User: The target is 8-oxo-dGTP diphosphatase from Actinomycetes: MRTDLPRGAVAIITNSKGELLLHLRDDIPSIAWPGHWSVLGGGCDPGEHPRRAIVRELREEAGLTITRLEELCEVFDEHGSGQLITVYAANWDGDAALLPLSEGAKLSWVAPGQLDTLTIPPFIRTAIDRYLAARP

The starting nanobody, numbered sequentially like the target: EVKLVESGGGLVQPGGSLRLSCAASGSLFSRLTVGWYRQTPGKQRDLVADIAAIGVTRYGDSVKGRFTISRDNTKNTVYLQMNSLKPEDTAVYYCYGKYGWDPPYWGQGTQVTVSS

Co-folded model of the target and the binder:
């Protein structure tokens, strides 16, 4: 039963060009998935619904206030954080280089065709692939 | 790799003030959201305040306007200034740090007691 698992939320954020907002996680051994490219997000606080968590995490990690979030699916980070992750989608057309960087070494727009050149946690890649398959 | 050590707790009269400090070991501090939760016996930990690496702050409803969180990345330390203390603020205060969706790091806790 998935309700026993710790919960988290991530957001697949795309711009009007169809690029994905990804960040490069710090390459530090003590964190999950060091040096991997991922989407923005984080764990839920105690009692916090994943939708509230993702709104909060976007503000905390990148200073983003995003009002329209679509829930897409759930994925499980079995080999990292052990969390059941709710995946959201949102649109934002800003300049990634201007965002404050609170977590990770780099925050970039990435075209879908470039994803295979990046090292991405399997559960995050699954979420991205599902998102892309649902879009024409 | 991150170790969190709280200080500054103690006994104070209602209306008084305390300043909590939490010192972190390791190089990750400047990348963390850091702050405090508090816990009374038999209850879940409640958010008191936290501050993201970029400076975004968050406060629990019962402490907003009375408590102020700040951080000093050069000292790997987060501070909680607690003013206008009430008996209801009596709890163990736990420092925490969080890197994205990783499990949070927790301190051992420091007791704050507000009693006349």
């Amino acid at each position: 039963m998935r309700t026993d698992l710790p919960r988290g939320a991530v957001a697949i954020i795309t711009n009007s060009k169809g690029e994905l907002l990804l960040h490069l996680r710090d390459d530090i051994p003590s964190i999950a998935w060091p040096g991997h490219w991922s989407v923005l997000g984080g764990g839920c606080d105690p009692g916090e619904h994943p939708r509230r968590a993702i709104v909060r995490e976007l503000r905390e990690e990148a200073g983003l206030t995003i009002t329209r979030l679509e829930e897409l699916c759930e994925v499980f980070d079995e080999h990292g954080s052990g969390q059941l992750i709710t995946v959201y989608a949102a649109n934002w057309d800003g300049d990634a280089a201007l965002l404050p960087l609170s977590e990770g070494a780099k925050l970039s727009w990435v075209a879908p065709g470039q994803l295979d050149t990046l090292t991405i946690p399997p559960f995050i890649r699954t979420a991205i692939d599902r998102y892309l398959a649902a879009r024409p | 790799e991150v170790k969190l050590v709280e200080s500054g707790g103690g006994l104070v009269q209602p209306g008084g003030s305390l300043r909590l400090s939490c010192a972190a070991s390791g190089s990750l501090f400047s990348r963390l959201t850091v702050g405090w939760y508090r816990q009374t016996p038999g209850k879940q930990r409640d958010l008191v305040a936290d501050i993201a690496a970029i400076g975004v702050t968050r406060y629990g409803d019962s402490v907003k306007g009375r408590f102020t969180i700040s951080r000093d990345n050069t000292k790997n330390t987060v501070y909680l200034q607690m003013n206008s203390l009430k008996p209801e603020d009596t709890a163990v205060y736990y420092c925490y740090g969080k890197y994205g969706w990783d499990p949070p790091y927790w301190g051992q806790g420091t007791q704050v007691t507000v009693s006349s």

Advisor: None of these binders has been made or tested, so all structures and outcomes are predictions.

User: Do I to G at position 54 and Y to Q at position 99 favour binding or disfavour it?

Advisor: They strongly disfavour predicted binding. The binder's I54, in CDR2, rests against target E60, P100 and S102. Its Y99, in CDR3, lies against target R25, I31 and E103 and hydrogen-bonds to target D26. The mutant cannot be placed reliably, perhaps because it gives up nonpolar surface in both loops.

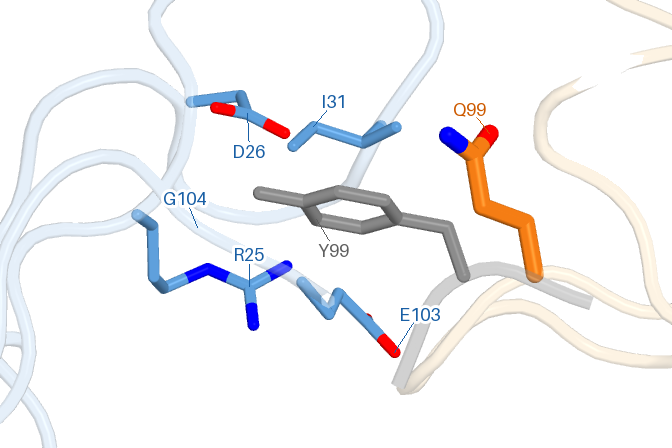
Y to Q at position 99, with the old side chain gray, the new one orange, and target R25, D26, I31 and E103 blue. The close-ups each come from a single predicted structure, whose polar contacts are dashed; a bond that most other predictions lack is treated as absent in the text.

User: True or false: with R to V at position 58, D to S at position 102 and Y to L at position 105, the nanobody binds less well than the working design.

Advisor: True, predicted binding is far weaker. Binder R58 forms salt bridges with target D45 and E60, binder D102 pairs with target R25, and binder Y105 hydrogen-bonds to the backbone of target S30. The replacements lack those charges and the tyrosine hydroxyl, and no dependable complex emerges.

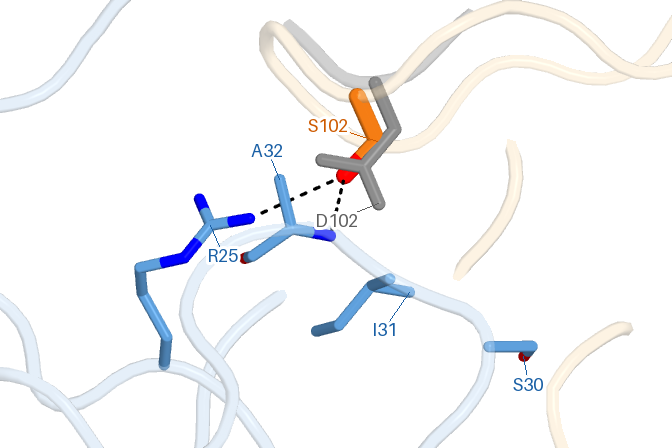
D to S at position 102, beside target R25, S30, I31 and A32.

User: Would swapping in A to N at position 53 and D to F at position 102 improve our hit?

Advisor: No, a large setback is predicted. Binder A53 touches target S102, while binder D102 adds a hydrogen bond with target A32's backbone to its salt bridge. Phenylalanine can make neither polar interaction, a plausible cost, though the mutant's placement is uncertain.

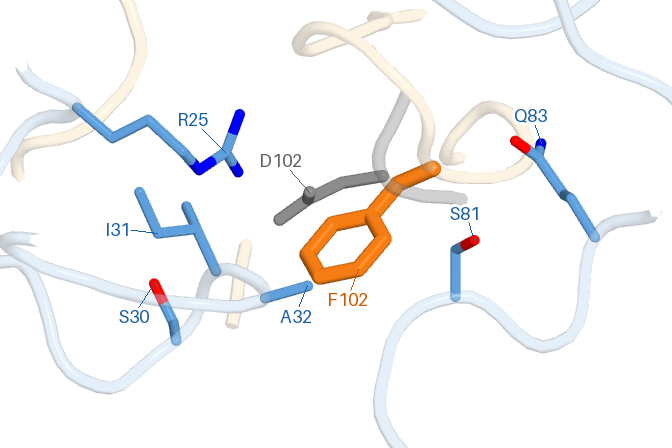
D to F at position 102, near target R25, I31 and A32.

User: Do Y to A at position 99 and G to L at position 100 help binding or hurt it?

Advisor: They are predicted to hurt it badly. Alanine removes the ring lying against target R25, D26 and I31. Binder G100 bonds to target E103 through its backbone, but without a credible model of the complex, leucine's effect is unclear.

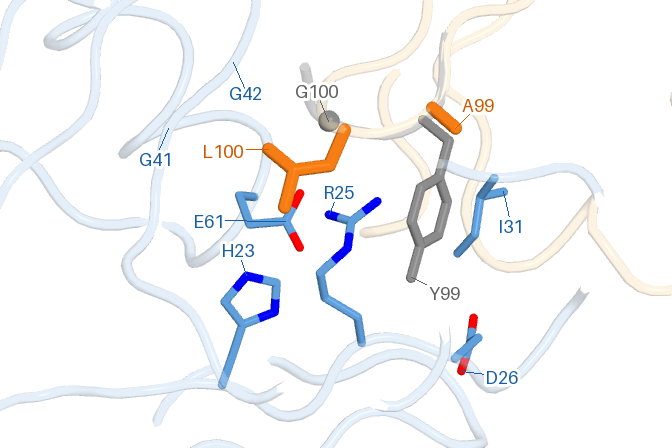
Y to A at position 99 and G to L at position 100, near target H23, R25 and D26.

User: True or false: S to G at position 27, G to R at position 100 and P to R at position 104 weaken binding.

Advisor: False, predicted binding is far stronger, and this becomes the working design. Binder R100 trades glycine's backbone bond for a hydrogen bond to target H23 and a salt bridge with target E61. Binder S27 and P104 have no stable partners; now G27 grazes target I28, while R104 pairs with target D45 and bonds to target C44's backbone. Reaching these acids probably helps, although no mutation is isolated.

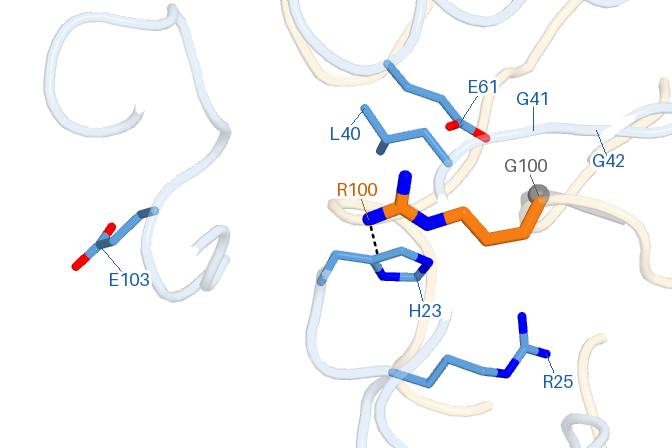
G to R at position 100, among target H23, E61 and E103.

User: Would a mutant with L to I at position 28 and I to V at position 54 improve on that?

Advisor: No, it is predicted to be much worse, with no trustworthy placement. Binder L28 only brushes target I28 and I31, but binder I54 now nestles against target E60, A62, P100 and L101. Valine may be too short to fill that patch.

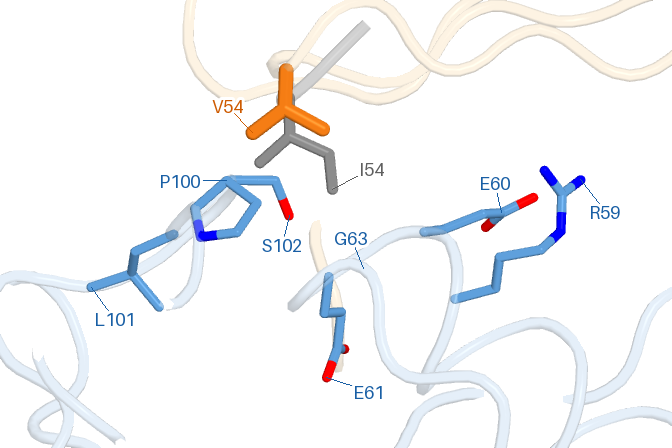
I to V at position 54, facing target E60, P100 and L101.

User: Do D to N at position 102 and R to I at position 104 favour binding or disfavour it?

Advisor: They disfavour it in the prediction. Binder N102 still bonds to target A32's backbone, but the salt bridge with target R25 becomes a hydrogen bond. Binder I104 skims target C44 and P46, losing arginine's pairing with target D45. Neutral groups seem to replace these charges incompletely.

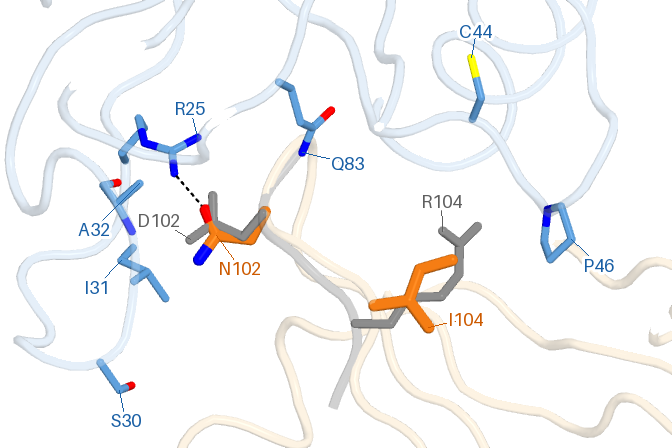
D to N at position 102 and R to I at position 104, with target R25, A32, C44 and P46.

User: True or false: S to N at position 30 and R to E at position 58 weaken binding.

Advisor: True, computed binding falls sharply. Binder N30 gains a backbone hydrogen bond to target S102, which serine hardly touches. Binder E58 finds target R52 but gives up the salt bridges to target D45 and E60. It also puts negative charge beside that glutamate, a likely source of repulsion.

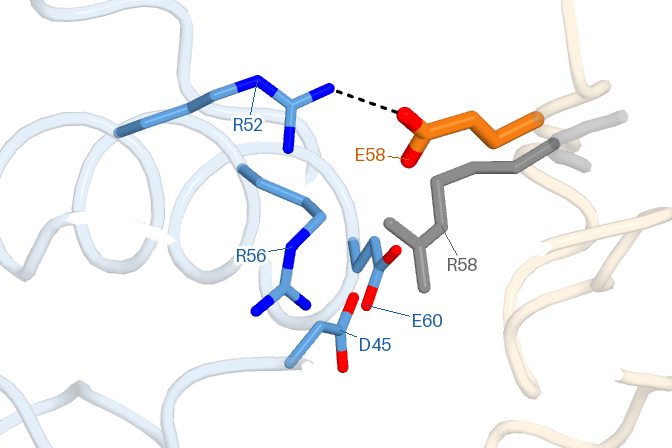
R to E at position 58, amid target D45, R52, R56 and E60.

User: Would adopting A to N at position 52, A to H at position 53 and P to N at position 103 be an improvement?

Advisor: No, it is a major predicted setback. Binder position 52 loses its packing against target E60, and position 103 leaves target S81 for glancing contacts. Binder H53, like alanine, scarcely reaches the target. The nanobody shifts and its R31 loses hydrogen bonds, so the original compact residues may help it seat.

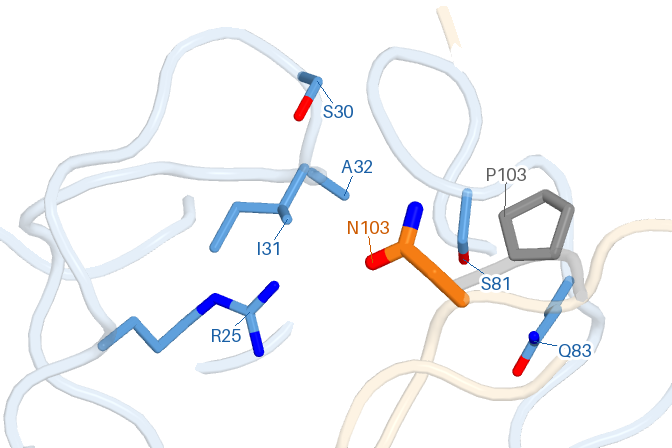
P to N at position 103, near target R25, I31, A32 and S81.

User: Do S to A at position 30, I to V at position 54 and D to E at position 102 help or hurt?

Advisor: They hurt predicted binding greatly. Binder A30 still brushes target S102, and binder E102 preserves the salt bridge with target R25. Binder V54, however, touches only target E60, losing A62, P100 and L101. That lost packing is a plausible cause, though the longer acid could also disturb CDR3.

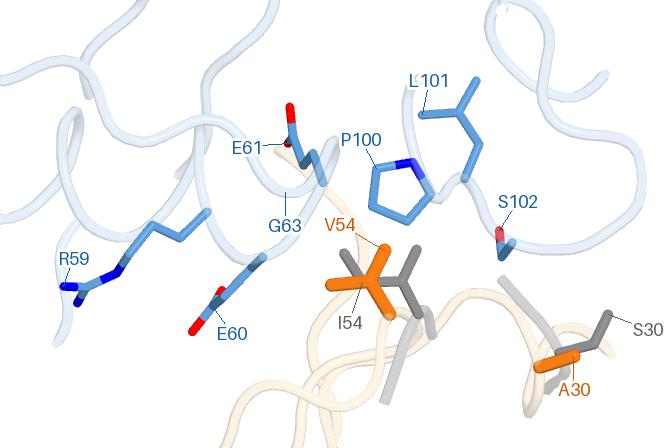
I to V at position 54 and S to A at position 30, with target E60, P100, L101 and S102.

User: True or false: with R to N at position 31 and I to F at position 54, binding falls below the working design's.

Advisor: True, it is expected to bind less well. Binder R31, in CDR1, pairs with target D26 and hydrogen-bonds along target S102, E103 and G104. The mutant docks differently, with its N31 against target I28 and its F54 against target E103. Asparagine lacks arginine's reach and charge, and the ring may fit isoleucine's site poorly.

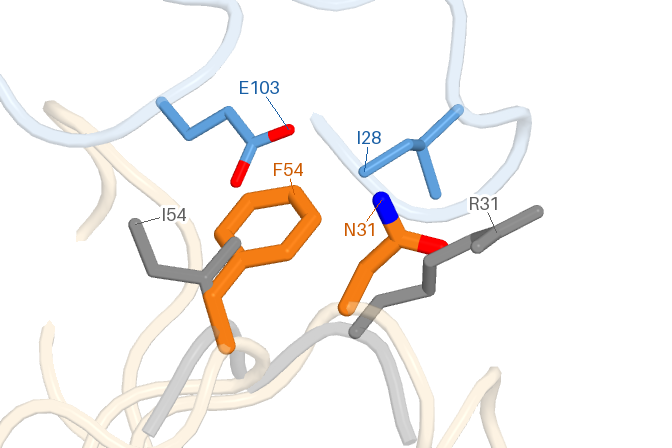
R to N at position 31 and I to F at position 54, by target I28 and E103, with the old binder laid onto the new pose.

User: Would switching to T to P at position 33 and R to N at position 100 improve our hit?

Advisor: No, modelled binding is far poorer. Binder N100 loses the salt bridge to target E61 but hydrogen-bonds to target H23, R25, G43 and E103. Position 33 makes little contact either way. Proline might distort CDR1, since nearby binder R31 loses hydrogen bonds, but the two effects cannot be separated.

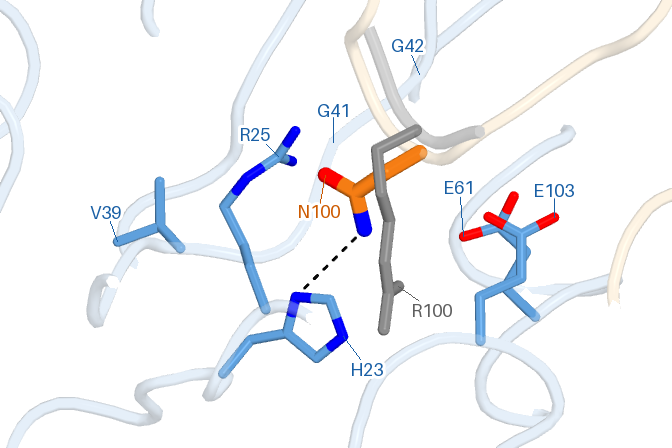
R to N at position 100, among target H23, R25, E61 and E103.

User: Do K to L at position 98 and W to S at position 101 favour binding or disfavour it?

Advisor: They heavily disfavour predicted binding, leaving no convincing complex. Binder K98 pairs with target E57 and E60, while binder W101 fills a site lined by target R25, W33, G41, G42, S81, I85 and F123. Leucine has no charge, and serine would presumably leave that site mostly empty.

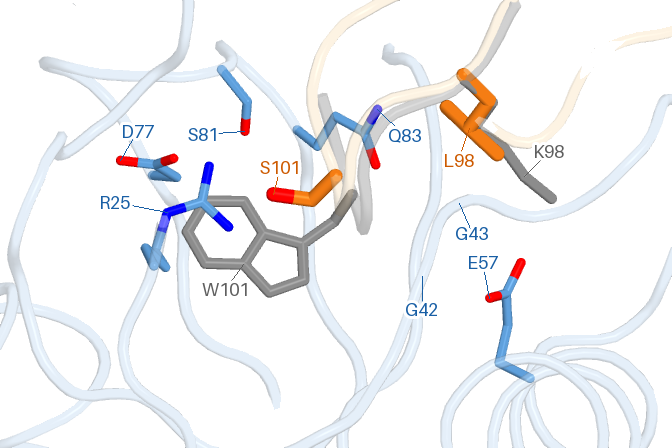
K to L at position 98 and W to S at position 101, laid onto the earlier pose, near target R25, G42, E57 and S81.

User: True or false: A to H at position 52, P to N at position 103 and R to L at position 104 weaken binding.

Advisor: True, by a wide predicted margin. Binder A52 and P103 sit against target E60 and S81 respectively, and leucine cannot replace binder R104's salt bridge with target D45. Crowding by histidine and the lost charge could both matter, but the mutant's position is unresolved.

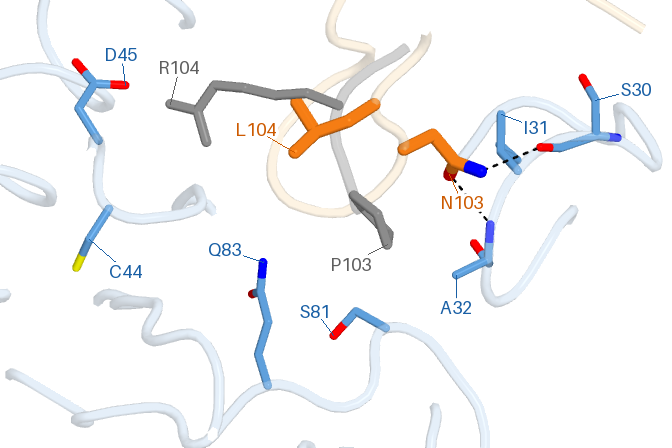
P to N at position 103 and R to L at position 104, near target C44, D45 and S81.

User: Would we gain from R to L at position 31 and Y to I at position 99?

Advisor: No, a steep loss is predicted, with no reliable docking. Binder R31 and Y99 both hold target D26, through a salt bridge and hydrogen bonds respectively. Purely hydrocarbon side chains offer neither, which probably suits this polar loop poorly.

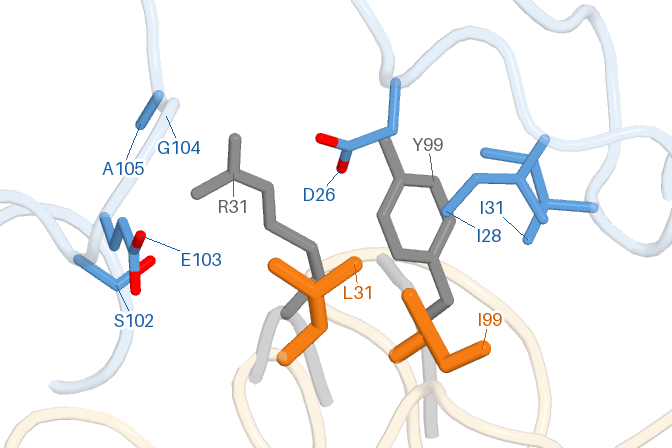
R to L at position 31 and Y to I at position 99, by target D26, I31 and G104.

User: Do A to S at position 52 and R to Q at position 100 help or hurt?

Advisor: They help predicted binding, and both join the working design. Binder S52 stays against target E60 and adds a hydrogen bond to its backbone. Binder Q100 loses the salt bridge with target E61 but hydrogen-bonds to target H23 and R25 and, backbone to backbone, target G43. Positive charge therefore seems dispensable at position 100, though either mutation could drive the gain.

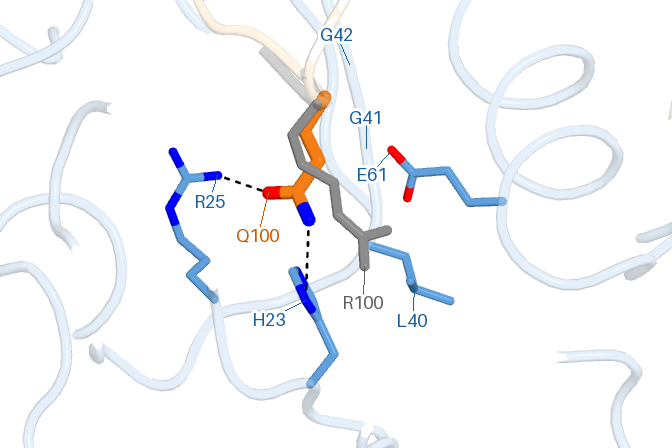
R to Q at position 100, among target H23, R25 and E61.

User: True or false: G to Y at position 26 and I to N at position 54 weaken the working design.

Advisor: True, expected binding is much weaker. Binder position 26 has no lasting target contact with either residue. Binder N54 meets target S102 in place of isoleucine's broader patch, and binder R31 loses hydrogen bonds. A polar amide appears a poor substitute there.

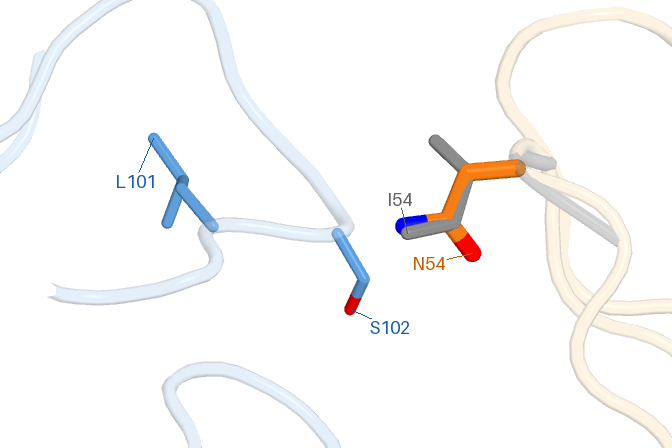
I to N at position 54, beside target L101 and S102, with the old binder laid onto the new pose.

User: Would swapping in L to M at position 32 and V to I at position 56 improve our hit?

Advisor: Yes, an improvement is predicted, and both are kept. Binder I56 retains valine's contact with target E60 and also reaches target R59, so the extra carbon may extend CDR2's packing. Binder position 32 has no steady partner before or after, so contacts explain no contribution from methionine.

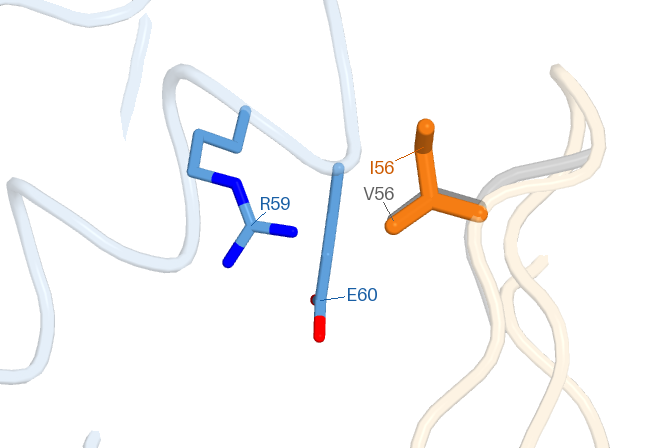
V to I at position 56, against target R59 and E60.

User: Which design comes out best overall?

Advisor: That last mutant, predicted to bind far better than the start, carries G27, M32, S52, I56, Q100 and R104: EVKLVESGGGLVQPGGSLRLSCAASGGLFSRMTVGWYRQTPGKQRDLVADISAIGITRYGDSVKGRFTISRDNTKNTVYLQMNSLKPEDTAVYYCYGKYQWDPRYWGQGTQVTVSS

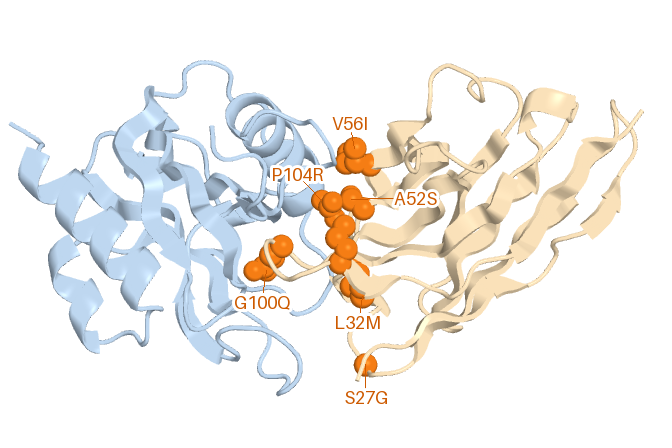
The final complex, with the target pale blue, the binder pale orange and side chains that differ from the start as orange spheres.

User: What does this target want from a binder?

Advisor: The predictions favour an aromatic centre in CDR3, with Y99 against target R25, D26 and I31, and W101 beside target W33 and F123. Around it they favour complementary charges: binder R31 for target D26, binder R58, K98 and R104 for the acidic patch of target D45, E57 and E60, and binder D102 for target R25.

Binder position 100 seems to suit a long hydrogen-bonding side chain, glutamine or arginine. CDR2 does best with a small residue such as serine at 52 and isoleucines at 54 and 56.

Because the mutations come in groups, these preferences are inferences. The predictions argue against removing the aromatics, neutralizing or reversing those charges, adding bulk at 52, or making 54 shorter, polar or aromatic.